# Editing a minibinder against a DUF3304 domain-containing protein

An arginine projects from a strand of the target, a DUF3304 domain-containing protein from Pseudomonadota, beside a patch of nonpolar side chains. The binder was a 64-residue helical miniprotein. All structures and changes in binding were computed, and none was confirmed by measurement.

Target sequence: MKRSFKGNACSQVLRLLLGVGSVLMITACQSPSKMLGAPVTGYNHTSAAINRFTVNGAGGPNLGPHQGGGKQVCCGLVPREWVPGLRAIVEWEKDPDPGGYIKRDQYGQLDTEDYKRHAANYSHHKVTVEIPRYAVAGSLKVHFLPCDQVHVSVDNIKPGSPGYPYNYPMNMEGPKVCVL

Starting binder: MTDEEYLEPFRKFIEQFFKDNGLDDLKENQAEAYEAGSEFLQKEFGMSESEAFARAMLLVAELQ

The predicted pose of the binder on its target:
Amino acid sequence: MKRSFKGNACSQVLRLLLGVGSVLMITACQSPSKMLGAPVTGYNHTSAAINRFTVNGAGGPNLGPHQGGGKQVCCGLVPREWVPGLRAIVEWEKDPDPGGYIKRDQYGQLDTEDYKRHAANYSHHKVTVEIPRYAVAGSLKVHFLPCDQVHVSVDNIKPGSPGYPYNYPMNMEGPKVCVL
Amino acid sequence: MTDEEYLEPFRKFIEQFFKDNGLDDLKENQAEAYEAGSEFLQKEFGMSESEAFARAMLLVAELQ
């Protein structure tokens, strides 16, 4: 007489469970991890270069003027589920004149003193921004905007697609100077 | 500023937590720091679980 054990996780274990209550712990569902490793990428909507940046301590790629979406650095931690008050600290080094000439030495390396002149114009920035609600986590995306503004997204929706929380020109064009 | 208010107590807690658990690198142990730090903020400052978790992530970023 074969009758229903289908209501239980394991029929072999059910016989042991009636004698020993410990096997229910073995069949308990594991919760998904609360944190995901997200690739970090950037989108530079400015004429400056982003020599390096971090978002909540996770490193991102360097970005040339009007460059983004192609390079990723693994990984920053993001919550699987968005929570109210979720924020990011973004830190970066900005080169305001990335096309500027720098003299090279006899070995083809950047001349040390001329590089110091160029790098003296670098600036360092730190902002804290909110991360907008996302339904499904994807890559950790950092947008660099005119006037040293930054937006961050974790959504799995690509920039430029319907439902992305921001709307920017696809060519990442921005003014050469900040307009207030 | 609320973030400034929490930073030093949070740093002291994380340093002790790492010492007590044999953890040596905050960058490599961020998930552990978020969880323990969230619990600390809830207990010491009465934050909700959600607020404490978001704040712990931010404070860990500040320590780096």
């Amino acid at each position: 007489m074969k009758r229903s054990f289908k209501g239980n996780a394991c029929s072999q274990v059910l016989r042991l469970l009636l004698g020993v209550g410990s096997v229910l712990m073995i069949t308990a569902c594991q919760s998904p991890s609360k944190m995901l490793g997200a690739p970090v990428t950037g989108y530079n909507h400015t004429s400056a270069a982003i020599n390096r940046f971090t978002v909540n301590g996770a490193g991102g790629p360097n970005l040339g003027p009007h460059q983004g979406g192609g390079k990723q650095v693994c990984c920053g931690l993001v919550p699987r589920e968005w929570v109210p008050g979720l924020r990011a600290i973004v830190e970066w080094e900005k080169d305001p004149d990335p096309g500027g000439y720098i003299k090279r030495d006899q070995y083809g390396q950047l001349d040390t003193e001329d590089y110091k002149r160029h790098a003296a114009n670098y600036s360092h920035h730190k902002v804290t921004v909110e991360i907008p609600r996302y339904a499904v986590a994807g890559s950790l995306k950092v947008h660099f905007l005119p006037c040293d503004q930054v937006h961050v997204s974790v959504d799995n929706i690509k920039p430029g697609s319907p439902g992305y929380p921001y709307n920017y020109p696809m060519n990442m064009e921005g003014p050469k100077v900040c307009v207030l | 500023m609320t973030d400034e208010e929490y930073l030093e107590p949070f740093r002291k807690f994380i340093e002790q937590f790492f010492k007590d658990n044999g953890l040596d690198d905050l960058k490599e142990n961020q998930a552990e720091a978020y969880e323990a730090g969230s619990e600390f903020l809830q207990k010491e400052f009465g934050m909700s679980e959600s607020e404490a978790f978001a704040r712990a992530m931010l404070l860990v970023a500040e320590l780096q």

Initially, binder D3 on helix 1 formed a salt bridge with that arginine, target R87. Y34 on helix 2 and F53, M57, L58 and A61 on helix 3 covered a patch including target M35, L77, P79, L86 and I89, while binder E62 paired with target K126. Each trial edited the best design so far, called the template.

## Trial 1: Q30→E/M57→P/A61→E

Introducing Q30→E/M57→P/A61→E sharply lowered predicted affinity. No reliable pose emerged. M57 had lain against target M35, P79 and L86, and A61 against target N56 and I89. Proline may have distorted helix 3, and glutamate may have been costly to bury.

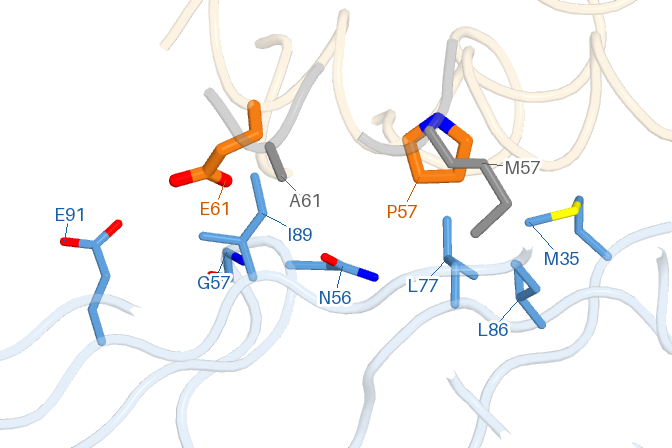
M57→P and A61→E near target M35, L86 and I89, with old side chains gray, new ones orange and target residues blue. These views use one predicted model apiece and draw its polar contacts as dashes; the text counts only contacts that most of the models share.

## Trial 2: S38→E

The S38→E variant was modelled as a stronger binder and became the template. Serine on helix 2 had made no lasting contact, whereas the longer, negative glutamate formed a salt bridge with target K34. Binder F53 also gained packing on target K34 and V83, and A54 on target G85.

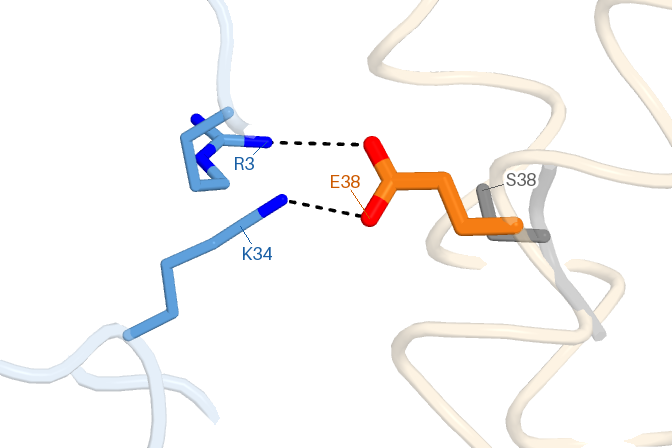
S38→E with target R3 and K34.

## Trial 3: L58→Q/A61→R/Q64→W

Predicted binding after L58→Q/A61→R/Q64→W was far worse than the template's. The variant could not be placed with confidence. L58 and A61 had both covered target I89, a nonpolar surface that probably suited glutamine and arginine poorly.

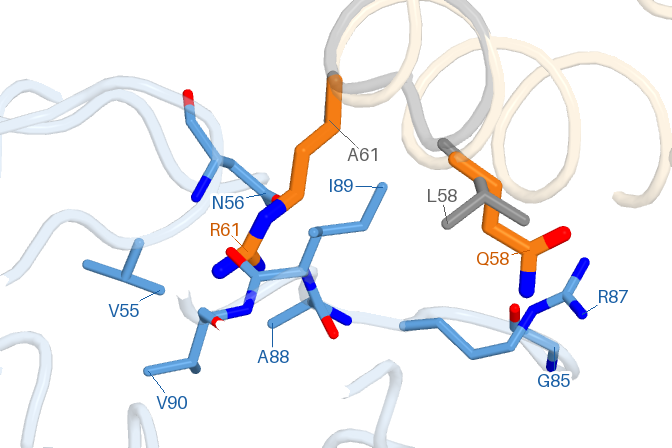
L58→Q and A61→R near target N56, R87 and I89, with the variant overlaid on the earlier pose.

## Trial 4: K27→Q/Y34→F/E35→R

K27→Q/Y34→F/E35→R rendered the modelled binder less sticky. All three lay on helix 2. Without its hydroxyl, residue 34 kept target M35 but lost L77, and binder Q30 lost a hydrogen bond to the backbone of target N56. Positions 27 and 35 had made only marginal contacts.

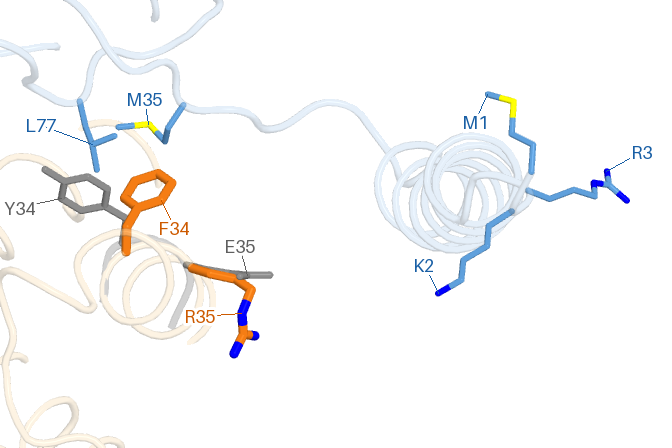
Y34→F and E35→R near target R3, M35 and L77.

## Trial 5: D3→L/A31→V/A36→P

With D3→L/A31→V/A36→P, computed binding came out far weaker. The pose was uncertain. Leucine could not replace the salt bridge from D3 to target R87, proline may have kinked helix 2, and valine added bulk where A31 had grazed target L77.

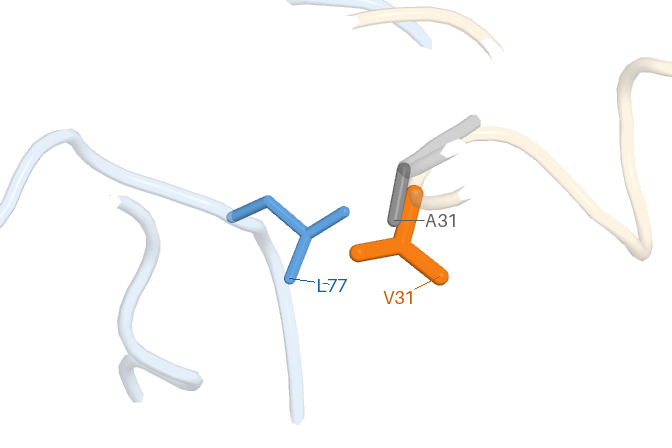
A31→V beside target L77.

## Trial 6: R55→D/A61→L/Q64→S

R55→D/A61→L/Q64→S seemed to diminish predicted affinity greatly. D55 turned a like-charge approach to target R87 into a salt bridge, but L61 kept only target N56, losing I89. Binder Q30, Y34 and E62 also lost contacts, suggesting that leucine's bulk had displaced the helices.

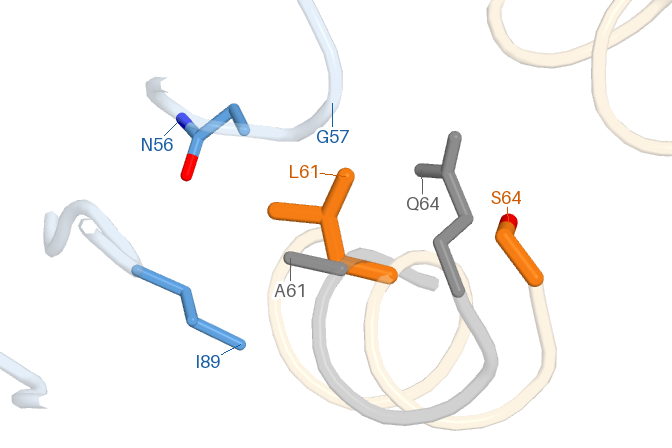
A61→L and Q64→S near target N56, G57 and I89.

## Trial 7: Q30→S/E35→Y/M57→V

Introducing Q30→S/E35→Y/M57→V lowered predicted affinity steeply. No dependable pose was found. Serine may have been too short for the hydrogen bond Q30 made to target N56, and valine too small to fill the space among target M35, P79 and L86.

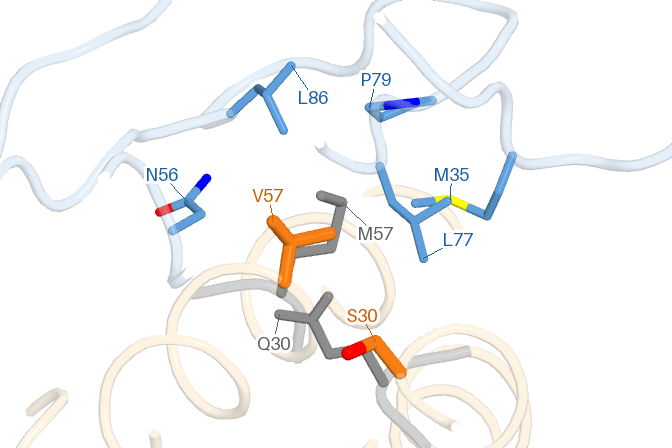
M57→V and Q30→S near target M35, N56, P79 and L86.

## Trial 8: K27→R/K43→E/M57→I

The K27→R/K43→E/M57→I variant was modelled as a stronger binder and became the template. I57 packed against target P79 and L86 but no longer M35. R27, like the lysine, only brushed target G57, and position 43 made no steady contact. These contacts did not explain the gain or single out an edit.

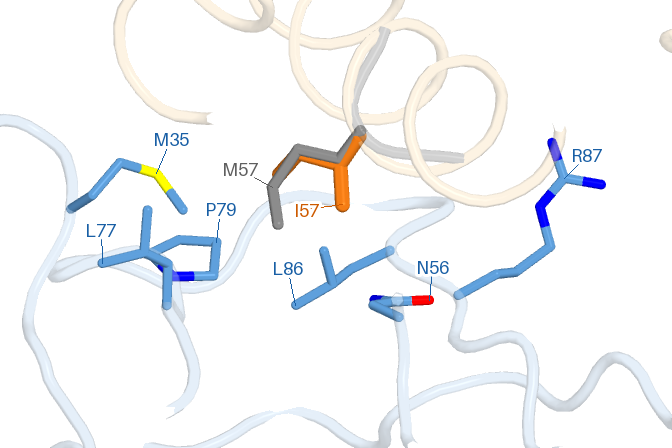
M57→I among target M35, P79 and L86.

## Trial 9: D3→Q/S50→F/E62→M

Predicted binding after D3→Q/S50→F/E62→M was far worse than the template's. The complex had no well-defined pose. The edits removed the acids paired with target R87 and K126, and put a large ring where S50, on helix 3, had nestled against target V83.

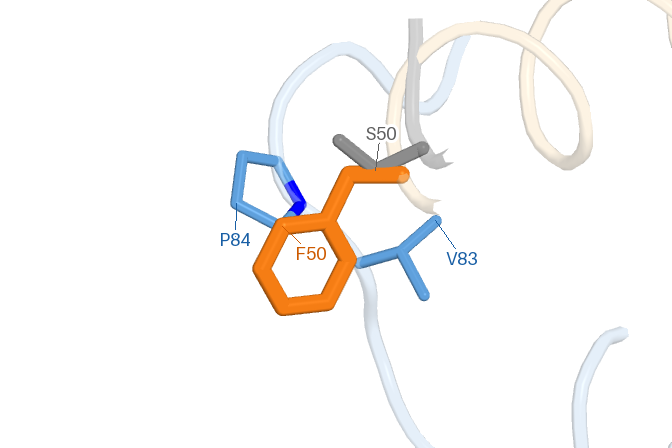
S50→F beside target V83 and P84.

## Trial 10: I57→L

I57→L rendered the modelled binder much less sticky. Leucine kept target P79 and traded L86 for M35, while binder Q30 lost its hydrogen bond and S50 left target V83. Because the two side chains are isomers, shape probably mattered here beyond hydrophobicity.

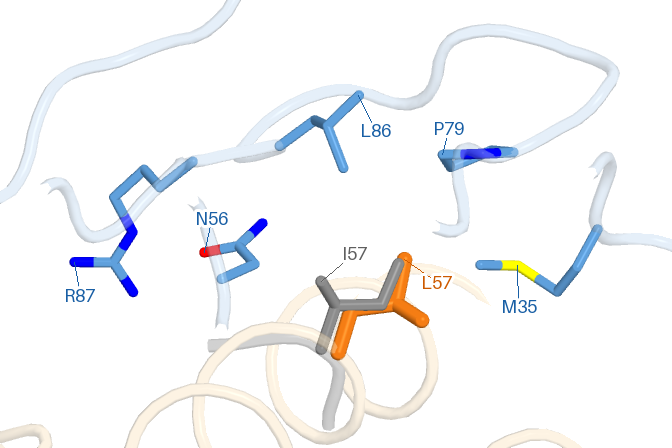
I57→L among target M35, P79 and L86.

## Trial 11: E49→D/A54→G/R55→L

With E49→D/A54→G/R55→L, computed binding came out far weaker. The shorter aspartate lost the salt bridge E49 had made with target K34, and glycine lost alanine's packing on target G85, perhaps also loosening helix 3. L55 only skimmed target R87, and binder F53 parted from target V83.

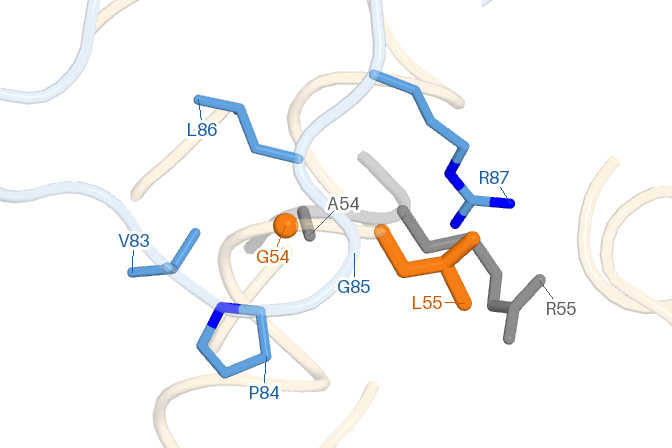
A54→G and R55→L near target V83, G85 and R87.

## Trial 12: L58→M

L58→M seemed to diminish predicted affinity greatly. Methionine retained target R87 and I89 and added A88, although binder S50 lost target V83. The contacts hardly explained so large a drop, though the flexible chain may have seated helix 3 less firmly.

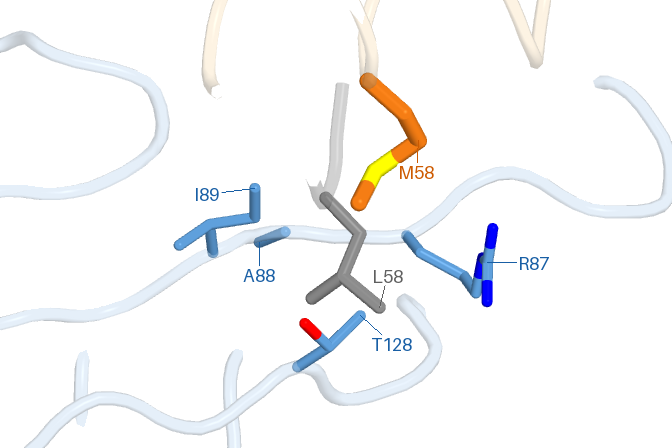
L58→M against target R87, A88 and I89.

## Trial 13: R55→M

Introducing R55→M left predicted affinity about the same, and the template stood. Methionine removed a positive charge near target R87 but scarcely touched that residue, suggesting that the repulsion had cost little.

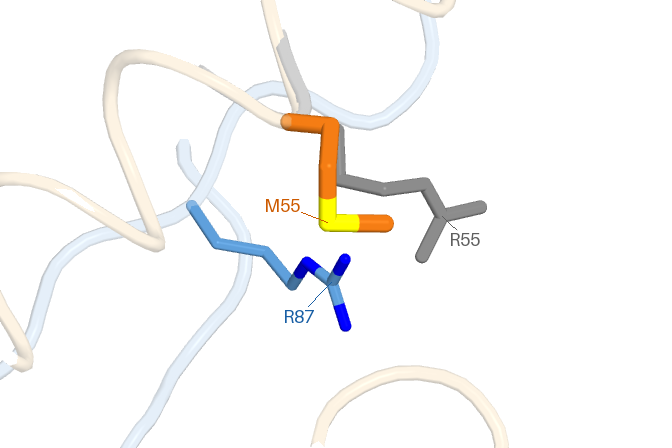
R55→M beside target R87.

## Trial 14: D3→Y/R55→W/L58→Y

The D3→Y/R55→W/L58→Y variant was modelled as a much weaker binder. Y58 kept target R87 and I89 and reached T128, but Y3 lost the salt bridge to target R87, which W55 only grazed. Losing that charge pair was one plausible cause.

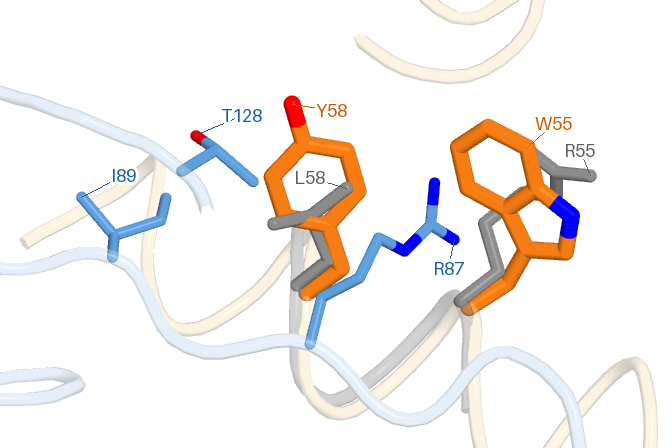
L58→Y and R55→W near target R87, I89 and T128.

## Trial 15: E38→M

Predicted binding after E38→M was worse than the template's. The salt bridge to target K34 gave way to a glancing contact. Binder I57 gained target M35, but Q30 and S50 lost their contacts. As with serine, a neutral residue fared worse than glutamate, pointing to the charge as the useful feature.

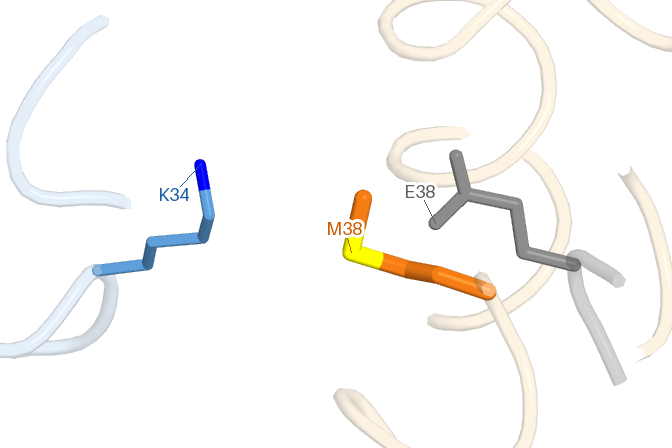
E38→M beside target K34.

## Trial 16: F53→L/R55→M/L58→F

F53→L/R55→M/L58→F rendered the modelled binder stickier, and the variant became the template. F58 extended leucine's packing on target R87 and I89 to T128. L53 kept target P79 but gave up K34, M35 and V83, while binder I57 regained target M35. Since R55→M alone had been neutral, the gain probably involved position 53, position 58 or both.

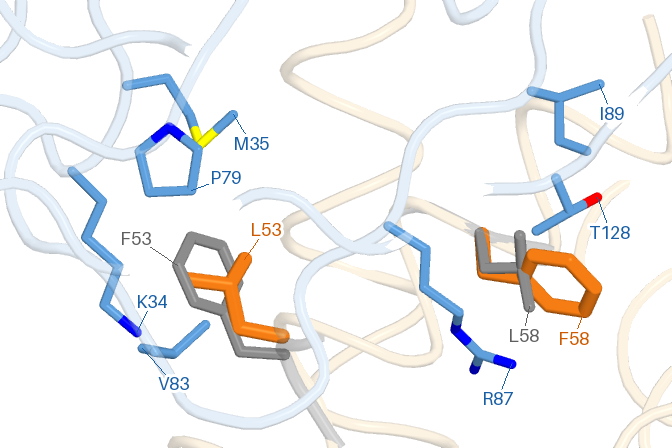
F53→L and L58→F near target M35, P79, R87, I89 and T128.

## Trial 17: Q30→H/Y34→P/M55→T

With Q30→H/Y34→P/M55→T, computed binding came out weaker. H30 lost the hydrogen bond to target N56, and P34 kept target M35 but lost L77. The template's hydrogen bond from R27 to target G57 also vanished, as did L53's packing on target P79. New contacts from binder A31 and E35 to target M35 and S33, respectively, apparently did not compensate.

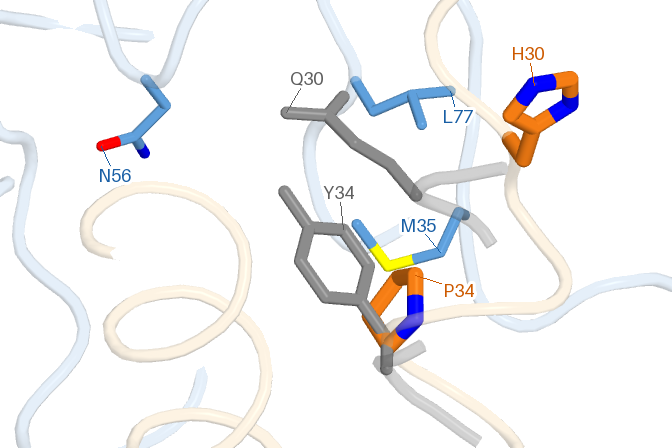
Y34→P and Q30→H near target M35, N56 and L77.

## Trial 18: E62→A

E62→A seemed to leave predicted affinity intact, and the template was retained. Alanine gave up the salt bridge to target K126 and most of the packing on I89. Near the binder's end, that charge pair may have been too exposed to contribute much.

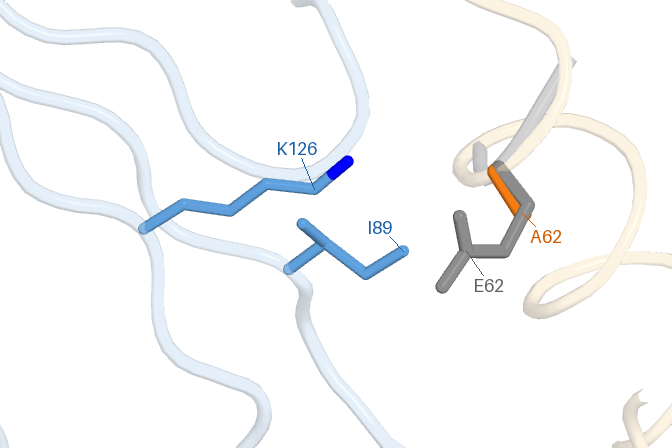
E62→A near target I89 and K126.

## The resulting design

The best design came from trial 16 and carried K27→R/S38→E/K43→E/F53→L/R55→M/M57→I/L58→F. It was predicted to bind far better than the starting binder, with a confidently modelled interface.

Final binder: MTDEEYLEPFRKFIEQFFKDNGLDDLRENQAEAYEAGEEFLQEEFGMSESEALAMAIFLVAELQ

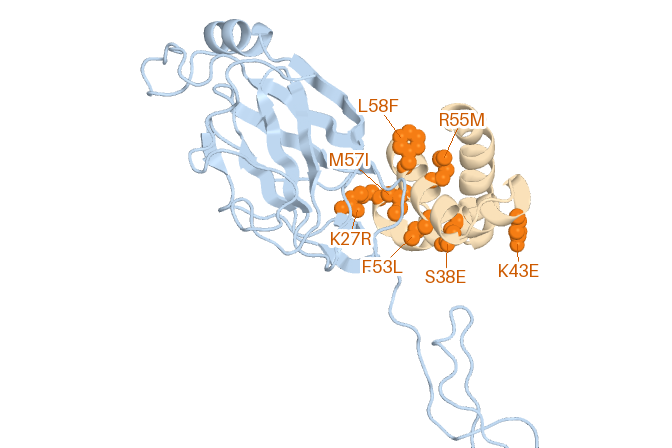
The final complex, with the target pale blue, the binder pale orange and side chains that differ from the start as orange spheres.

## What the predictions favor

The predictions favored a closely fitted nonpolar face on helix 3. Binder I57 sat against target M35, P79 and L86, and F58 against target R87, I89 and T128, with L53 on target P79. Small residues at binder positions 50, 54 and 61 completed that face. On helix 2, Y34 covered target M35 and L77, while R27 and Q30 hydrogen-bonded to the backbone of target G57 and N56.

Acids were favored around this core, most clearly E38 opposite target K34. Binder E49, also paired with target K34, and D3, paired with target R87, appeared worth keeping, although neither was edited alone. The bridge from E62 to target K126 seemed dispensable, and position 55 accepted arginine or methionine.

The clearest things to avoid were leucine at 57, methionine at 58 and a neutral residue at 38. Helical prolines, glycine at 54 and larger side chains at 50 or 61 also accompanied weaker predicted binding, but only alongside other edits.